The target is a GGDEF domain-containing protein from unclassified Candidatus Rokubacteria.

Target sequence: MRYVVSLVCLGIDETGRAAWPASELAQRVAPSIRATDAISARNGDCITMLLVDAEDTNLPTIMDRLTPGLEGIPWSAGGACYPKTAANADELLKQAETMMARAKVDGGRRFYLPA

Starting minibinder: SRRRGPLTKEQREFLERFKVMFSDSLPPEVKLFIAFFYVPSIRNEIPDLSPEIERLMDEIERDVARYEREGVSEEGIREIRRKVDRLYELVRSQ

Every structure and binding effect described here is computed, not measured.

## Trial 1: positions 17, 65, 68

The binder edits are Arg17 to Lys, Ala65 to Arg and Glu68 to Gln. Arg17 and Glu68 only graze target Ile39 and Ala89, respectively, and Ala65 has no steady contact. Predicted affinity rises, and this becomes the parent sequence.

From helix 3, Arg65 forms a salt bridge with target Asp90, while Gln68 rests against target Asn88 and hydrogen-bonds to the Ala89 backbone. Lys17 finds no steady partner, so the helix 3 pair probably supplies the gain.

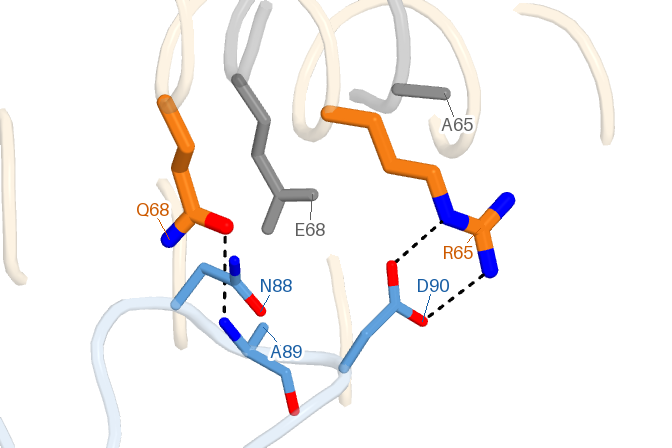
Ala65 to Arg and Glu68 to Gln beside target Asn88, Ala89 and Asp90, with old side chains gray, new ones orange and target residues blue. Here and below, any dashes link polar atoms that lie close in one sampled model; a bond that most other predictions lack is treated as absent in the text.

## Trial 2: positions 30, 36, 44

Val30 to Tyr, Phe36 to His and Asn44 to Phe alter helix 2. Val30 touches target Tyr3 and Val52, Phe36 covers Ala89 and Asp90, and Asn44 hydrogen-bonds to the target's Ala41 backbone. The variant ranks lower. All three replacements make contact, but Gln68 loses its hold, which may outweigh them.

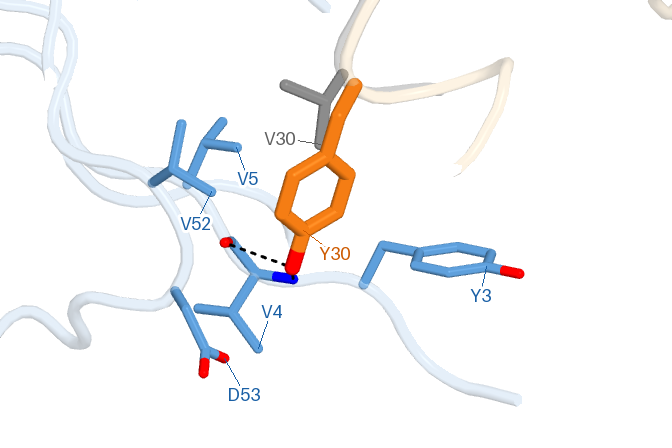
Val30 to Tyr near target Tyr3, Val4 and Val52.

## Trial 3: positions 36, 44

Phe36 to Tyr changes the ring over target Ala89 and Asp90, and Asn44 to Asp changes the amide bonded to target Ala41. Predicted binding is weaker. Tyr36 adds a hydrogen bond to Asp90, but Asp44, lacking the amide's donor group, scarcely reaches the target, and Gln68 disengages. Either loss could be responsible.

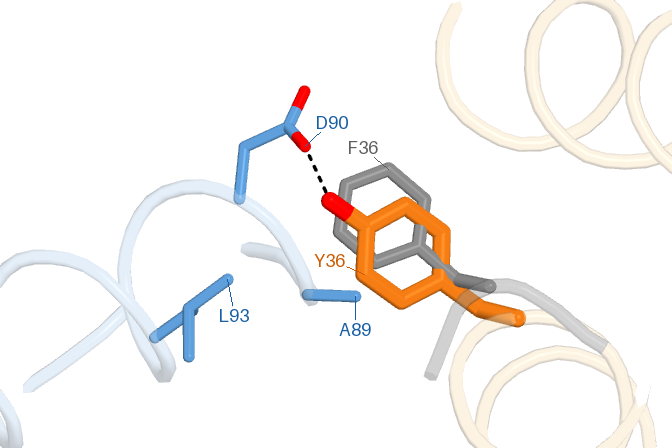
Phe36 to Tyr beside target Ala89 and Asp90.

## Trial 4: positions 33, 37

Phe33 to Arg and Phe37 to His replace rings that together cover target Val5, Leu7, Leu50, Tyr82, Leu92 and Leu93. Predicted affinity falls sharply, and no reliable binding pose emerges. This patch is largely hydrophobic, so burying charged or polar groups there probably costs their hydration with little return.

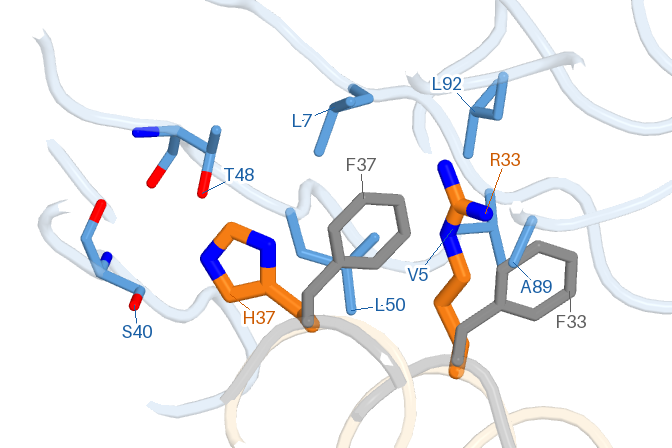
Phe33 to Arg and Phe37 to His, overlaid on the parent pose near target Val5, Leu7, Leu50 and Leu92.

## Trial 5: positions 36, 40, 65

Next come Phe36 to Gln, Pro40 to Leu and Arg65 to Gln. Phe36 and Arg65 both contact target Asp90, while Pro40 brushes target Arg42. The variant ranks far lower and cannot be placed confidently. Losing both a ring and a positive charge around Asp90 is a plausible cause, though Leu40 may contribute.

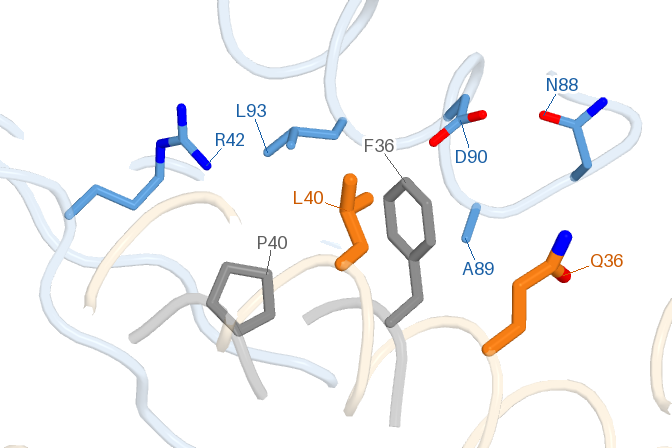
Phe36 to Gln and Pro40 to Leu, with target Arg42, Ala89 and Asp90.

## Trial 6: positions 45, 65

Glu45 to Tyr replaces a residue that grazes target Ala41, and Arg65 to His replaces the partner of target Asp90. This design badly underperforms in silico. Tyr45 only skims target Ala26 and Ile39, and both His65 and Gln68 lack their former contacts. Histidine, shorter and mostly neutral, seems unable to stand in for arginine.

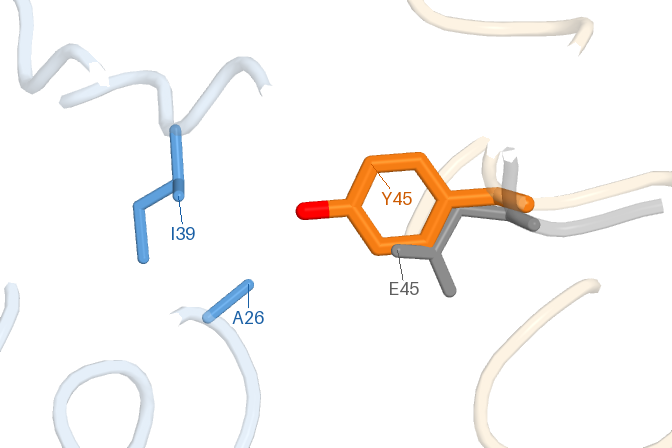
Glu45 to Tyr near target Ala26 and Ile39, with the old binder overlaid on the new pose.

## Trial 7: positions 26, 36, 44

Leu26 to Lys, at a loop position without steady contact, joins Phe36 to Tyr and Asn44 to Asp, whose original residues meet target Asp90 and Ala41. Predicted affinity falls. Lys26 finds no partner, and trial 3's suspected costs recur: the Ala41 hydrogen bond and Gln68's contacts disappear.

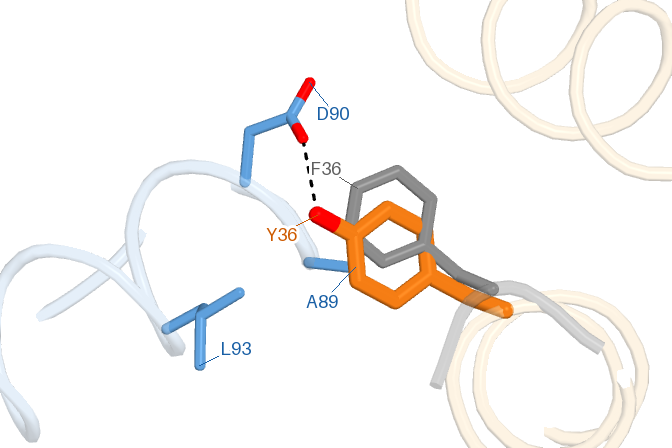
Phe36 to Tyr with target Ala89, Asp90 and Leu93.

## Trial 8: positions 36, 37, 68

The edits are Phe36 to Arg, Phe37 to Thr and Gln68 to Met. All three original residues touch target Ala89, and Phe37 also lies among the target's leucines. Predicted binding is much weaker, with no trustworthy pose. Threonine is probably too small and polar for that patch, although its effect is not isolated.

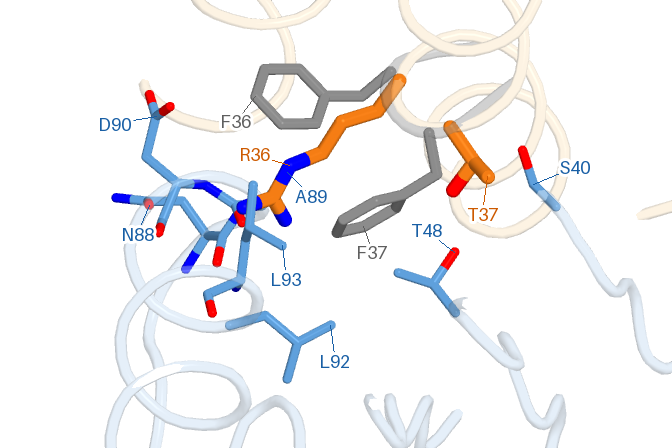
Phe36 to Arg and Phe37 to Thr, overlaid on the parent pose near target Ala89, Asp90, Leu92 and Leu93.

## Trial 9: positions 26, 34

Leu26 to Tyr changes a residue with no steady contact, and Ile34 to Arg changes one lying against target Leu50. The ranking is essentially unchanged, so the parent sequence stays. Tyr26 hydrogen-bonds to target Asp53 and Arg34 to the target's Thr36 backbone, but Gln68 lets go. Gains and losses appear to cancel.

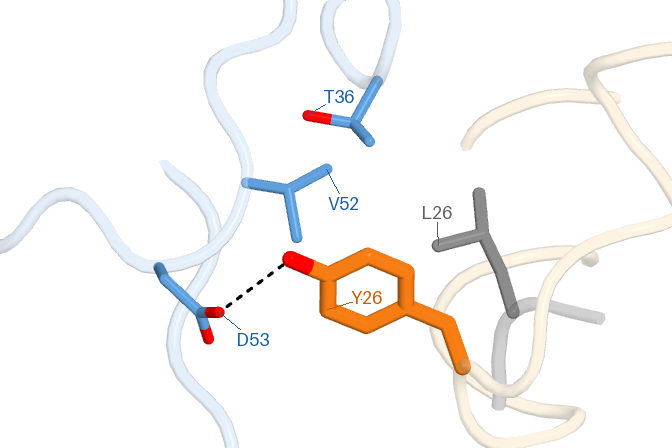
Leu26 to Tyr beside target Thr36, Val52 and Asp53.

## Trial 10: positions 36, 38, 88

Phe36 to Tyr, over target Asp90, comes with Tyr38 to Phe and Tyr88 to His. Binder Tyr38 hydrogen-bonds to the backbone of target Ala38 and Ile39, while binder Tyr88 has no steady contact. The design ranks lower. Tyr36 again bonds to Asp90, but Phe38 has no hydroxyl for the backbone bonds and Gln68 detaches, both plausible costs.

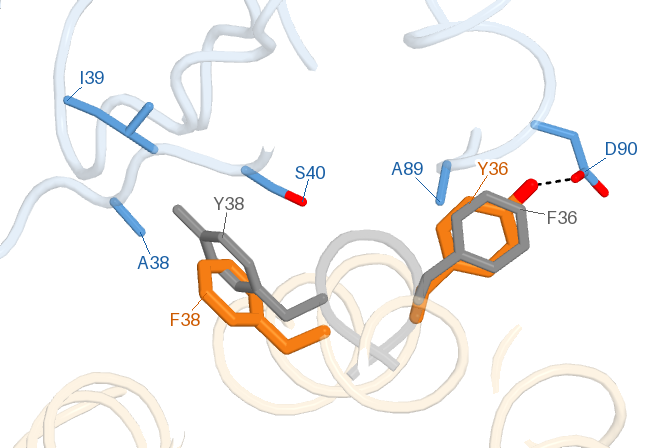
Phe36 to Tyr and Tyr38 to Phe near target Ala38, Ile39 and Asp90.

## Trial 11: positions 38, 65

Tyr38 to Phe and Arg65 to Ala alter the partners of the target's Ala38 strand and Asp90, respectively. Predicted affinity falls steeply. Neither replacement keeps a steady contact. The drop exceeds that of trial 10, which also carries Phe38, pointing toward the missing salt bridge.

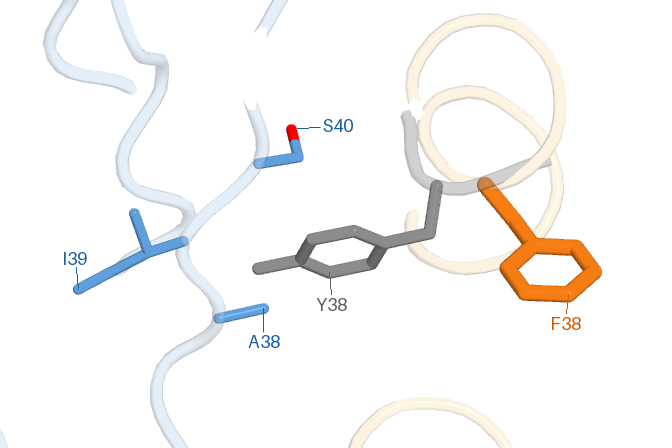
Tyr38 to Phe beside target Ala38, Ile39 and Ser40.

## Trial 12: positions 27, 61

Pro27 to Ser changes a loop residue resting on target Tyr3, and Glu61 to Val changes one without steady contact. The variant outperforms the parent sequence in silico and replaces it.

Ser27 keeps the Tyr3 contact, reaches target Met1 and hydrogen-bonds to the target's Arg2 backbone. Serine offers donors and flexibility that proline lacks, making it the likelier contributor, since Val61 still has no partner.

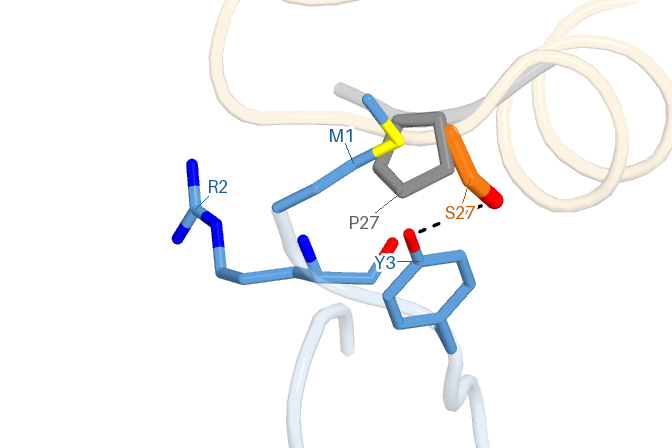
Pro27 to Ser near target Met1, Arg2 and Tyr3, with the old binder overlaid on the new pose.

## Trial 13: positions 18, 40

Phe18 to Tyr and Pro40 to Val change residues with no steady contact in the current parent sequence. The result ranks far lower. Val40 meets target Leu93, while Phe37 leaves target Leu92 and Leu93 for the more polar Ser40 and Thr48. Removing proline may reshape helix 2 and unseat that ring.

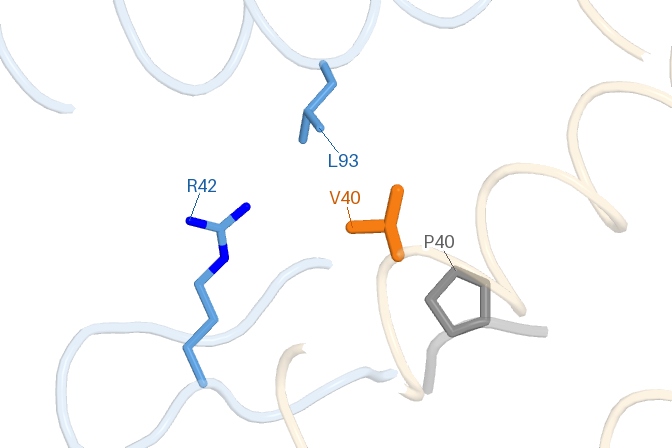
Pro40 to Val with target Arg42 and Leu93.

## Trial 14: positions 14, 18, 36

Phe14 to Met and Phe18 to Tyr change helix 1 residues without steady contacts, and Phe36 to Tyr changes the ring over target Ala89 and Asp90. Predicted binding is stronger, and all three edits enter the parent sequence.

Tyr36 hydrogen-bonds to Asp90, this time with Gln68 still engaged. Binder Glu45 gains a salt bridge to target Arg42, though Asn44 loses its backbone bond. Met14 and Tyr18 make no steady contact, so any effect is presumably indirect. Since Tyr36 also appears in three lower-ranked variants, its value may depend on the surrounding sequence. Tyr18's presence here casts further suspicion on Val40 in trial 13.

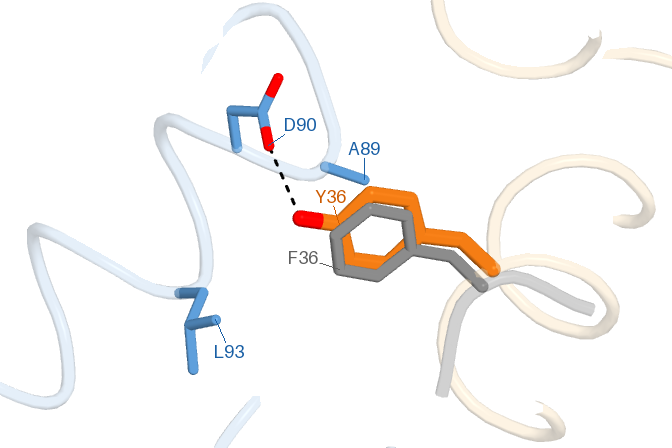
Phe36 to Tyr near target Ala89, Asp90 and Leu93.

## Trial 15: positions 20, 65

Val20 to Arg and Arg65 to Met replace residues touching target Thr36 and Asp90, respectively. Predicted affinity falls a long way. Both contacts vanish, as does Glu45's salt bridge. Methionine is long but neutral, suggesting that reach alone is insufficient at position 65.

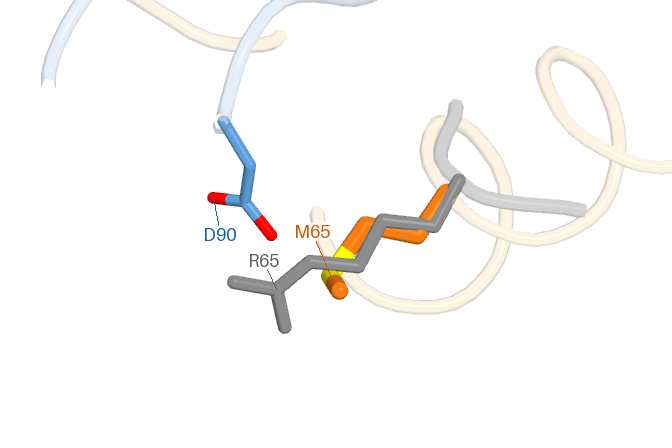
Arg65 to Met beside target Asp90.

## Trial 16: positions 26, 34, 65

This trial combines Leu26 to Met, Ile34 to Lys and Arg65 to Ala. Leu26 and Ile34 now both touch target Val52, while Arg65 pairs with target Asp90. The variant underperforms heavily in silico, with no dependable pose. A charge beside hydrophobic Val52 may compound the loss of the salt bridge.

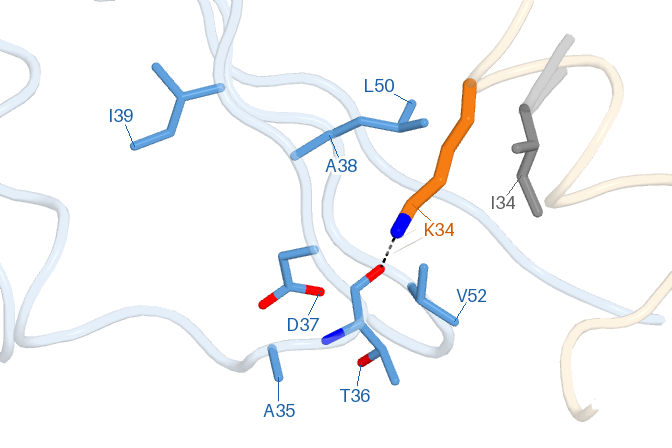
Ile34 to Lys with target Thr36, Leu50 and Val52.

## Trial 17: positions 36, 65

Tyr36 to Val and Arg65 to Ile replace both polar partners of target Asp90. Predicted binding is far weaker, and the pose is uncertain. Neither branched hydrocarbon can hydrogen-bond to a carboxylate, which likely leaves Asp90 unsatisfied.

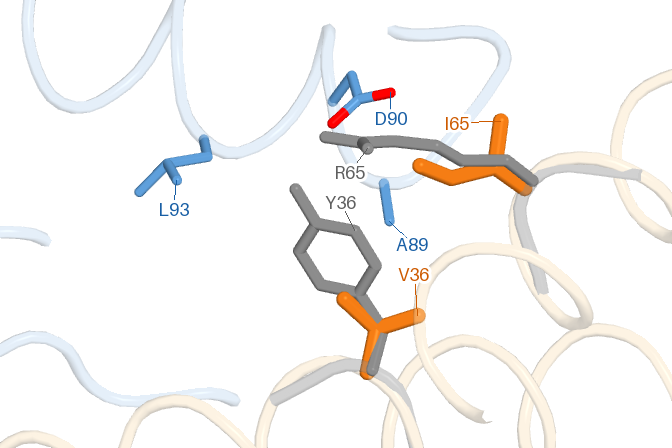
Tyr36 to Val and Arg65 to Ile, overlaid on the parent pose near target Ala89, Asp90 and Leu93.

## What the predictions favor

The best design comes from trial 14 and ranks far higher than the start, with a confidently predicted interface. It carries the edits of trials 1, 12 and 14.

Final sequence: SRRRGPLTKEQREMLEKYKVMFSDSLSPEVKLFIAYFYVPSIRNEIPDLSPEIERLMDEIVRDVRRYQREGVSEEGIREIRRKVDRLYELVRSQ

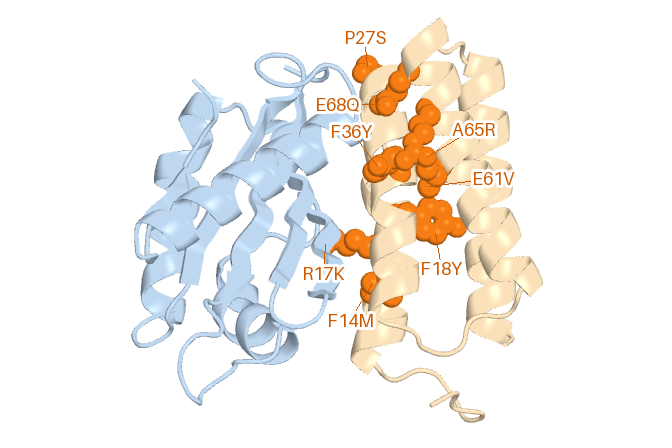
The final complex, with the target pale blue, the binder pale orange and side chains that differ from the start as orange spheres.

The predictions favor large hydrophobic rings at binder positions 33 and 37, covering target Val5, Leu7, Leu50, Leu92 and Leu93. Beside this core, they favor Arg65 and an aromatic residue at 36 against target Asp90, with Gln68 bonding to the target's Ala89 backbone. Binder Met21, Leu26, Val30 and Ile34 extend the nonpolar contact. Polar side chains serve the rim, where Ser27 meets target Tyr3, Glu45 pairs with target Arg42, and Lys17 now bonds to the backbone of target Ala35 and Ala38.

The predictions disfavor polar replacements for Phe33 and Phe37 and every tested substitution of Arg65. More tentatively, they favor keeping Tyr38, Pro40 and Asn44. Every trial combines edits, so these preferences for individual positions remain inferences.